The target is the phosphocarrier protein HPr from Bacillota.

Target sequence: MIQFQVTVMVEGGLHARPAALLVNRAAQSQSKITLNKGDKQADGRSILGIMTLGVSQGDSLTVRVEGSDEEHVAEVIQQMFSHSL

Starting antibody Fv (heavy chain H:, light chain L:, each numbered sequentially; target residues have no prefix): VH: DVQLQESGPSLVKPSQTLSLTCSVTGDSITSSLWSWIRKFPGNRLEYMGYVLSEENTGYNPSLKSRISITRDTSKNQYYLDLNSVTTEDTATYYCANLVRDYWGQGTLVTVSA VL: DIVLTQSPATLSVTPGNSVSLSCRASQSVLDNLHWYQQKSHESPRLLIKYASERESGIPSRFRGRGRGTRFRLSINSVETEDFGMYFCQQDSELPLTFGGGTKLEIK

Predicted structure:
């Protein structure tokens, strides 16, 4: 299991389009991806779940990745938040 | 124990605004994203839109600028307003939380002269 | 919008027999495809999430499979309480969309 923090940089936060990008990446992985903002938790496969976190630009999220490809998936997700999210 | 209950008129005239209320008990509406879905005669379902906050709403493009979904956190309620209705808006309307699979019982709204 | 096409529109079956319902998506939804049941005068109920994961409390006779654009819901040994409407629904992108439904009725 790999756990790390990311900062949301996209204007408008994790609204529909950024959430869909994350969902598509999660659906391609062999790992379970979980996002937390404080006490709120979302399944990385759930577009409405991710949006429910209510994340704004500049907010910090905790990402947990657990599975057979967790190291690769964790790296890809960190890059997504660095460049696109 | 979360419950959702739709309320509002069962009959609306063409060109008027259809206004519905969803009352939520057992959870705070500020904790989640809340949706409206409708089912037409003939069993076709349409996702109408959601409200997460006053600044975060989203609507099905098929409804364009006719739809507004708002909330009142002090009453723990959220609302549907659908402008300029026609007979084609006759449907059963559901409030729902699709993340948790919570649905209201549905309310039939007939649009008729 | 992603169009979900369900077939057949109506499926007549004698209790005890098995059935398979189809849902086809106009573009890949990966495994973001869910199945709902709706009986007369009831709200929809989630049966299967993410193509194949049964929701809590759903009998094991319900099985989902598929990925991408083609999905199926199987019901082994249909019981009388299983009759009603079945809808697939995608949440790969907004707006969320539903299939046109399959009515499962007694033969």
């Amino acid at each position: 299991m790999i756990q790390f923090q990311v900062t949301v940089m996209v204007e408008g936060g994790l609204h529909a389009r950024p959430a869909a990008l994350l969902v598509n990446r999660a659906a391609q992985s062999q790992s379970k991806i979980t996002l937390n903002k404080g006490d709120k938790q979302a399944d990385g496969r759930s577009i409405l779940g991710i949006m429910t976190l209510g994340v704004s630009q500049g907010d910090s999220l905790t990402v947990r990745v657990e599975g057979s490809d967790e190291e690769h998936v964790a790296e890809v997700i960190q890059q997504m938040f660095s460049h696109s999210l | 124990d979360v419950q959702l209950q739709e309320s509002g008129p069962s009959l609306v005239k063409p060109s008027q605004t259809l206004s519905l209320t969803c009352s939520v008990t057992g959870d705070s509406i500020t904790s989640s994203l809340w949706s409206w879905i409708r089912k037409f005669p003939g069993n076709r379902l349409e996702y109408m839109g959601y409200v997460l906050s006053e600044e975060n709403t989203g609507y099905n493009p098929s409804l364009k600028s006719r739809i507004s979904i708002t909330r009142d956190t002090s009453k723990n309620q959220y609302y549907l307003d659908l402008n300029s209705v026609t007979t084609e808006d006759t449907a059963t309307y559901y409030c729902a939380n699709l993340v948790r699979d919570y649905w209201g019982q549905g309310t039939l709204v007939t649009v008729s002269a | 919008d992603i169009v979900l096409t369900q077939s057949p529109a109506t499926l007549s079956v004698t209790p005890g027999n098995s059935v398979s319902l189809s849902c086809r998506a106009s573009q890949s939804v990966l495994d973001n495809l869910h199945w709902y049941q709706q009986k007369s005068h009831e709200s929809p109920r989630l049966l299967i999430k993410y193509a194949s994961e049964r929701e809590s409390g759903i009998p094991s006779r319900f099985r989902g499979r598929g990925r991408g654009t083609r999905f199926r819901l199987s019901i082994n040994s249909v019981e009388t309480e299983d009759f009603g409407m079945y809808f697939c629904q995608q949440d790969s992108e907004l707006p969320l969309t539903f299939g046109g439904g399959t009515k499962l009725e007694i033969k």

All structures and outcomes here are computed predictions, and none has been confirmed by experiment.

The first candidate is H:Y50M/L:L30T/L:S92W. H:Y50 in CDR-H2 rests on M51, L:L30 in CDR-L1 lies against N24 and A27, and L:S92 in CDR-L3 grazes A20, N24 and I47. The variant is predicted to bind far less strongly than the starting design. It has no reliable placement on the target, and no single edit can be blamed.

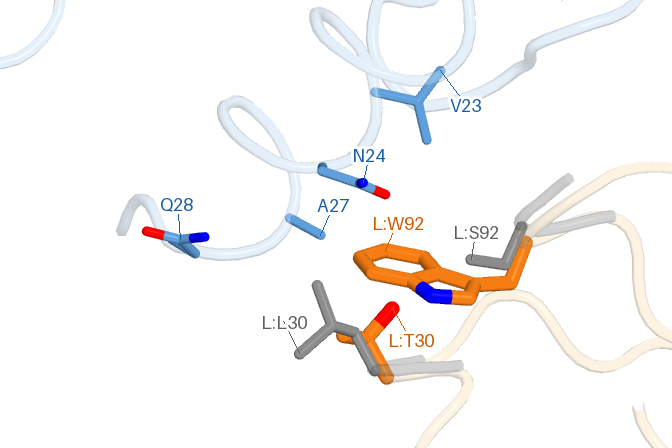
L:S92W and L:L30T near target V23, N24, A27 and Q28, with old side chains gray, new ones orange and target residues blue. Dashes in these pictures mark polar contacts in a single prediction; a bond that most other predictions lack is treated as absent in the text.

Next is H:L33H/L:N32S. H:L33 in CDR-H1 packs against L48 and M51, while L:N32 in CDR-L1 hydrogen-bonds to the R45 backbone. The result is a large predicted affinity loss, with an uncertain binding mode. A polar ring may suit that hydrophobic patch poorly, and serine may be too short to reach the backbone.

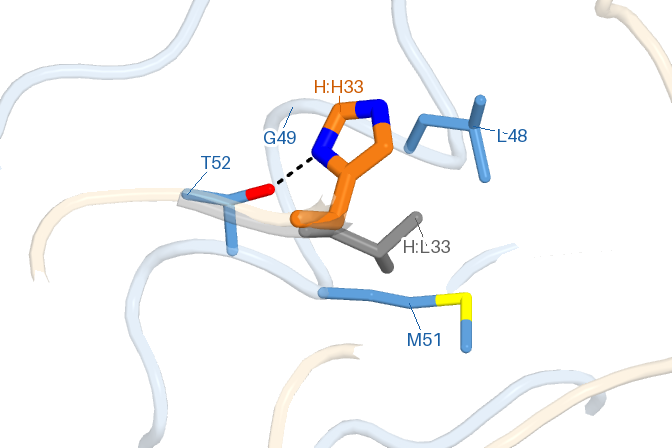
H:L33H near target L48, G49, M51 and T52.

H:L98S/L:L30I/L:Y50L alters the CDR-H3 contact with L48, the CDR-L1 contact with N24 and A27, and the CDR-L2 tyrosine lying against R45. In terms of predicted binding, it is far inferior to the starting design. No trustworthy complex emerges. Losing hydrophobic cover on L48 or the ring beside R45 could each be costly.

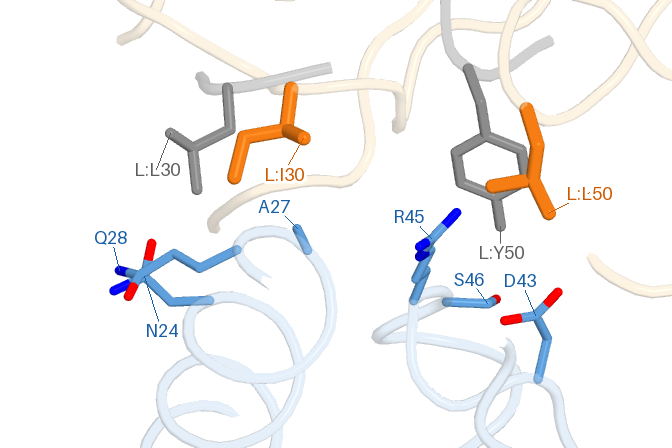
L:L30I and L:Y50L with target N24, A27, Q28 and R45.

In H:S32Y/H:L52Q/L:Y50E, the original H:S32 (CDR-H1) brushes T52, H:L52 (CDR-H2) packs against it, and L:Y50 meets R45. These edits are predicted to leave a much weaker binder, with no settled position on the target. Glutamate could in principle pair with R45, but that does not rescue this combination.

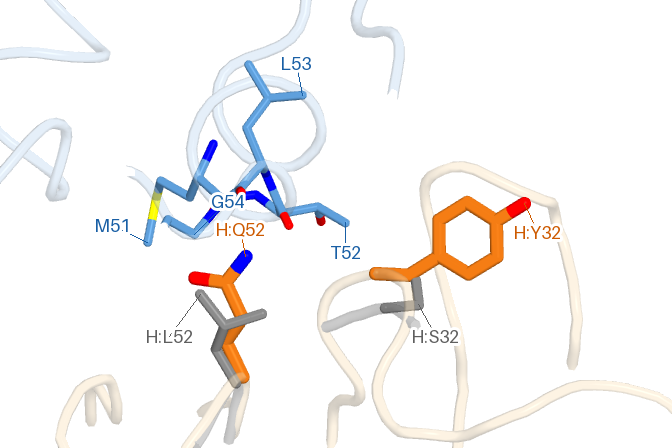
H:L52Q and H:S32Y near target M51 and T52, with the variant laid onto the earlier pose.

L:N32E/L:D91M/L:L96W replaces the hydrogen-bond partner of the R45 backbone and the CDR-L3 residues touching I47 and L48, respectively. This candidate is expected to bind much less strongly. Its placement is unresolved. All three side chains grow, so crowding against the target is a plausible cause.

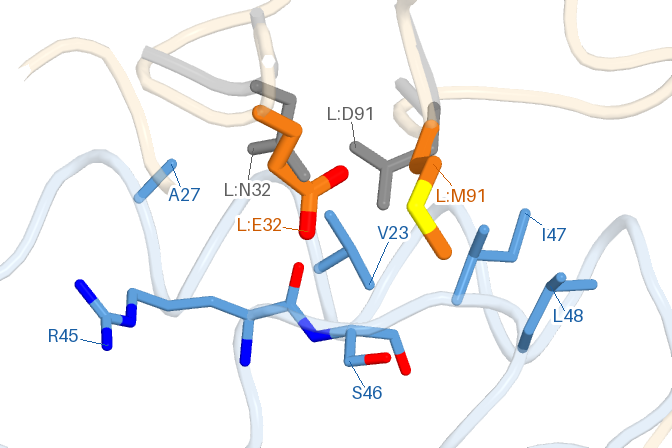
L:N32E and L:D91M near target R45, I47 and L48, with the variant laid onto the earlier pose.

L:Y50I changes only the tyrosine packed against R45. Predicted affinity falls steeply, and no dependable pose remains. The single edit shows that this position matters. A flat aromatic ring can lie along an arginine and attract its charge, which a branched aliphatic group presumably cannot match.

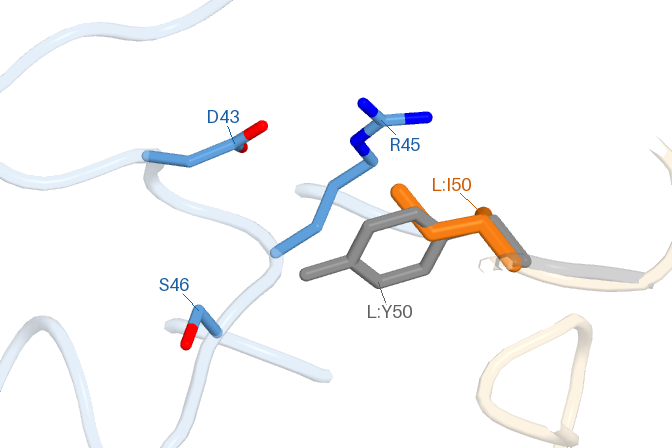
L:Y50I near target D43, R45 and S46, with the variant laid onto the earlier pose.

H:S31G/H:L52I/L:Y50K changes a CDR-H1 serine at the fringe of K40 and T52, the leucine on T52 and the tyrosine on R45. Its modelled binding is far inferior to that of the starting design. The complex is again ill defined. Lysine removes the ring and puts a positive charge beside R45, which may be enough to explain this.

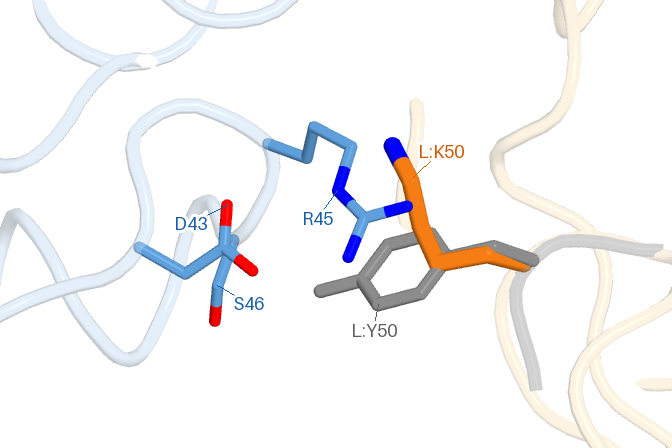
L:Y50K near target D43, R45 and S46, with the variant laid onto the earlier pose.

H:Y50E/L:L94I edits two residues that contact M51, with L:L94 in CDR-L3 also touching A16. The pair leaves a weaker binder in the prediction. The antibody adopts a different pose, where H:E50 forms a salt bridge with R17 and L:I94 has no consistent contact. The new charge pair apparently does not repay the original hydrophobic packing.

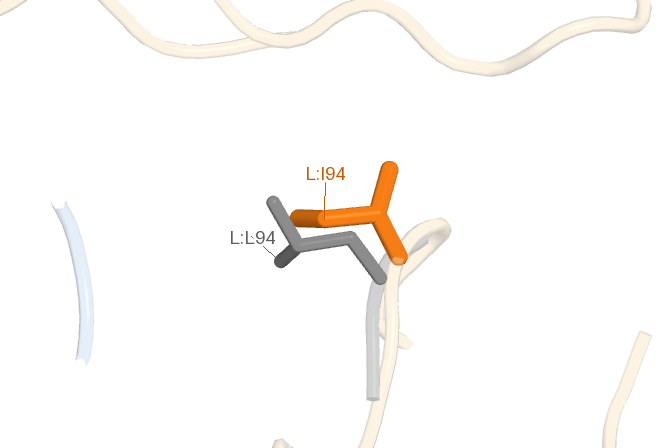
L:L94I, with the old binder laid onto the new pose and no target residue close enough to draw.

In H:S31P/L:L96T, the serine only skims K40 and T52, whereas the leucine packs against L48. The variant is predicted to bind far less strongly, and it cannot be placed with confidence. Proline may distort CDR-H1, or the smaller, more polar threonine may cover L48 poorly.

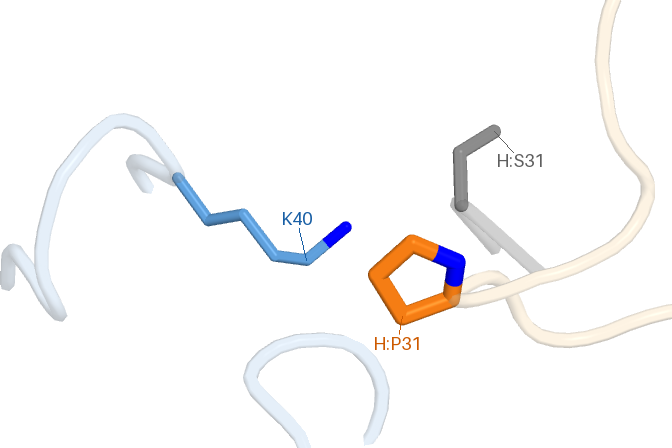
H:S31P near target K40.

H:L33A/H:E54D shortens the leucine on L48 and M51 and a CDR-H2 glutamate with no regular target contact. It gives a predicted affinity gain and becomes the best design so far. H:A33 lightly touches L48 and T52, and H:D54 grazes G54. H:Y50 now also reaches L48, H:L52 moves from T52 to M51, and L:L94 loses its packing on M51. Alanine may give its neighbors room to settle on the helix, though the two edits are not tested separately.

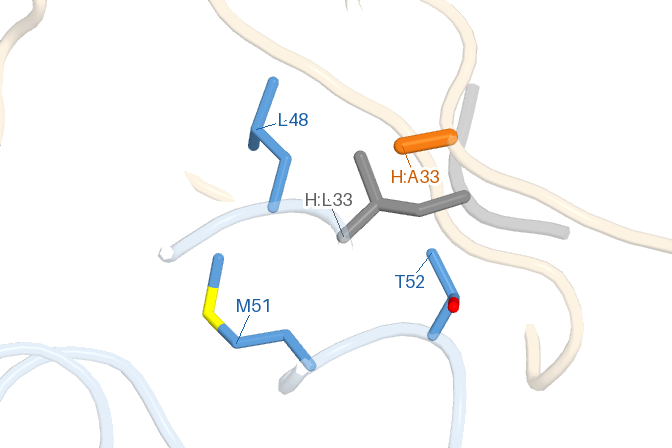
H:L33A near target L48, M51 and T52.

On this new background, L:E93W replaces a CDR-L3 glutamate that just reaches I47. In terms of computed binding, it is inferior to the best design so far. The tryptophan does pack against N24, so the added contact does not explain the result. Its bulk or the missing negative charge may be responsible.

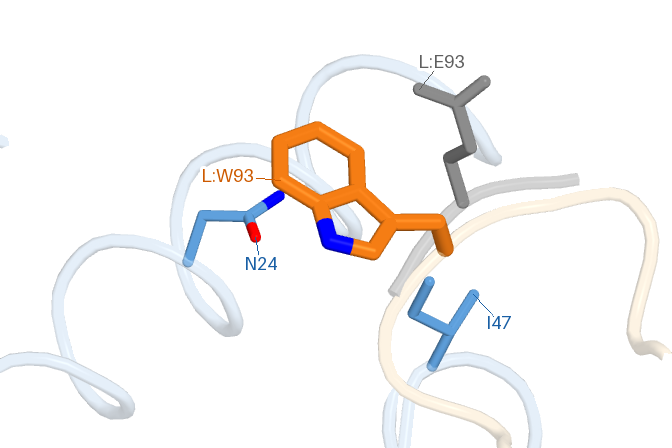
L:E93W near target N24 and I47.

H:L52F puts an aromatic ring in place of the leucine now resting on M51. The edit is expected to leave a much weaker binder. Phenylalanine contacts both M51 and T52, but the wider, rigid ring may keep the neighboring residues from seating well.

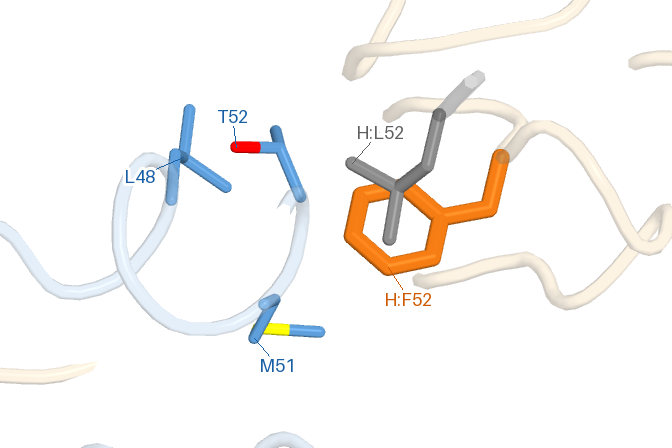
H:L52F near target L48, M51 and T52.

H:Y50R/L:L94V changes the tyrosine on L48 and M51 and the leucine now on A16 and I47. This variant is predicted to bind much less strongly. Arginine still lies against L48 and M51, while valine only brushes A16, I47 and M51. A charge on hydrophobic surface and a loosened CDR-L3 contact are both plausible costs.

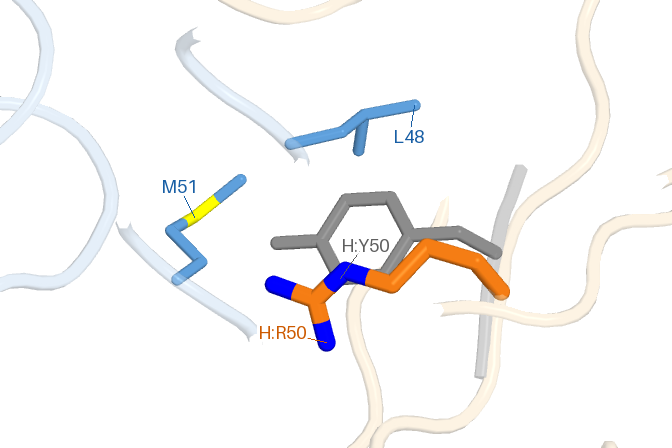
H:Y50R near target L48 and M51.

L:E93Y returns to the glutamate at the edge of I47. The predicted affinity loss is large. Tyrosine hydrogen-bonds to N24 and L:D31 gains a salt bridge with R45, while L:L30 loses its packing on N24. As with tryptophan, new contacts do not help, suggesting that this position prefers its acid or tolerates large rings poorly.

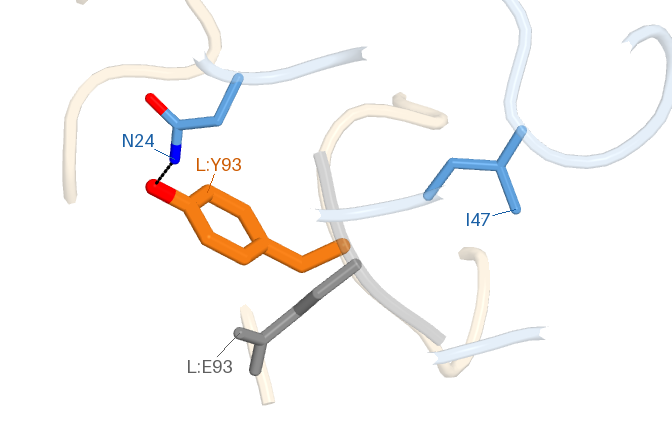
L:E93Y near target N24 and I47.

L:Y50L, now tried alone, replaces the tyrosine against R45. As a binder, it is expected to be far inferior to the best design so far. No credible pose is found. Leucine fares like isoleucine, supporting the inference that hydrophobicity alone cannot replace the ring.

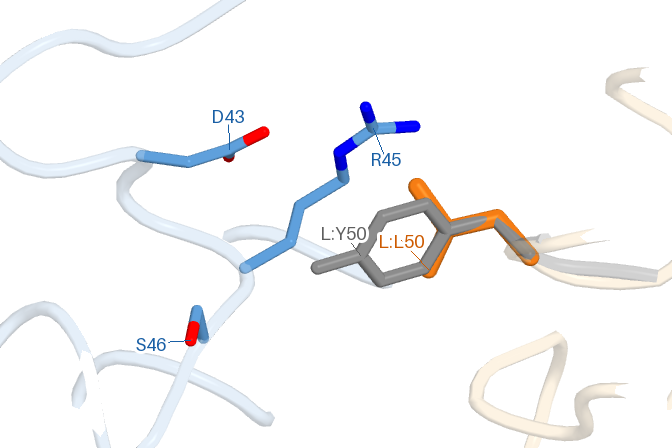
L:Y50L near target D43, R45 and S46, with the variant laid onto the earlier pose.

L:L30I, also alone, reshapes the side chain lying on N24 and A27. It leaves a stronger binder in the prediction and is carried forward. Isoleucine packs against A27 and Q28, further along the helix, where its branching may fit better. The poor result of H:L98S/L:L30I/L:Y50L therefore probably comes from the other edits.

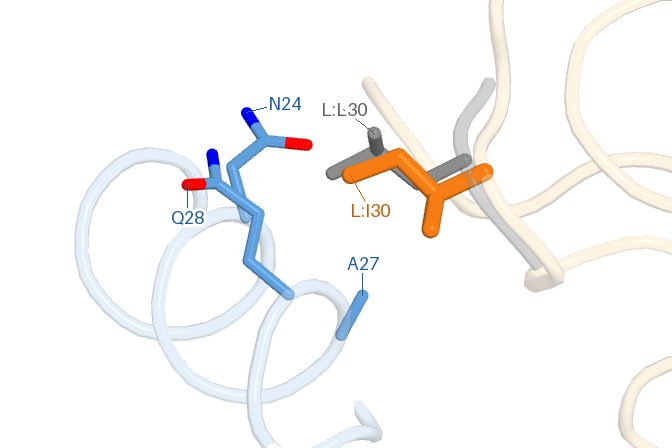
L:L30I near target N24, A27 and Q28.

H:L52I/H:T57I/L:S92L changes the leucine on M51, a CDR-H2 threonine without steady target contact, and a serine that now hydrogen-bonds to N24. The candidate is predicted to bind more strongly than the best design so far and replaces it. H:I52 keeps the M51 contact, H:I57 still has no regular partner, and L:L92 lightly touches V23, N24, A27 and I47. The hydrogen bond from H:S53 to the T52 backbone disappears, as does L:L96 packing on L48. Leucine may usefully cover a mostly nonpolar patch, but the contacts do not clearly explain the gain, and no edit can be credited alone.

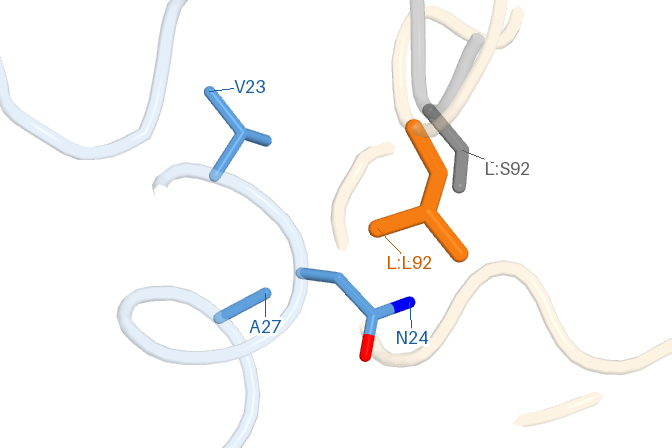
L:S92L near target V23, N24 and A27.

The best design overall carries H:L33A/H:L52I/H:E54D/H:T57I/L:L30I/L:S92L. It has a confidently modelled interface and is predicted to bind far more strongly than the starting design.

Final sequence: VH: DVQLQESGPSLVKPSQTLSLTCSVTGDSITSSAWSWIRKFPGNRLEYMGYVISDENIGYNPSLKSRISITRDTSKNQYYLDLNSVTTEDTATYYCANLVRDYWGQGTLVTVSA VL: DIVLTQSPATLSVTPGNSVSLSCRASQSVIDNLHWYQQKSHESPRLLIKYASERESGIPSRFRGRGRGTRFRLSINSVETEDFGMYFCQQDLELPLTFGGGTKLEIK

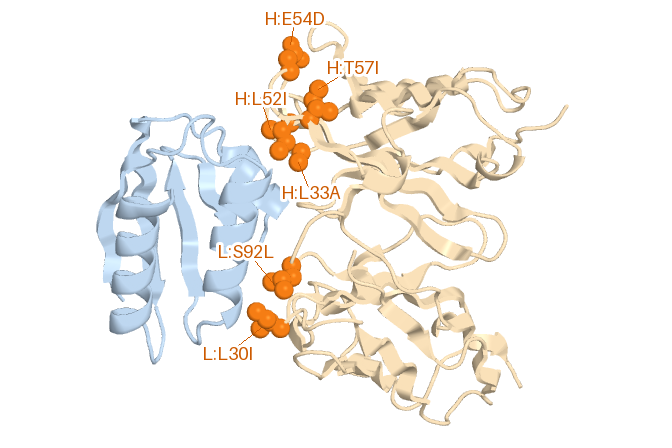
The final complex, with the target pale blue, the binder pale orange and side chains that differ from the start as orange spheres.

The predictions favor hydrophobic cover for the helical patch at L48 and M51. H:A33, H:Y50, H:L98 and H:V99 surround L48, while H:Y50 and H:I52 lie on M51. A small residue appears to suit H:33, and leucine or isoleucine suits H:52. On the light chain, L:L94 covers A16 and I47, and isoleucine at L:30 is preferred to leucine against the helix bearing A27.

The other anchor is R45, held by the L:Y50 ring, a salt bridge from L:E53 and a backbone hydrogen bond from L:N32. Every candidate lacking that tyrosine is predicted to bind far more weakly.

The predictions argue against aliphatic replacements at L:50, phenylalanine at H:52 and large aromatics at L:93. Less certainly, since those edits come in combinations, they also disfavor charged or polar substitutions facing L48 and M51. They favor a good fit around these anchors over extra contacts for their own sake.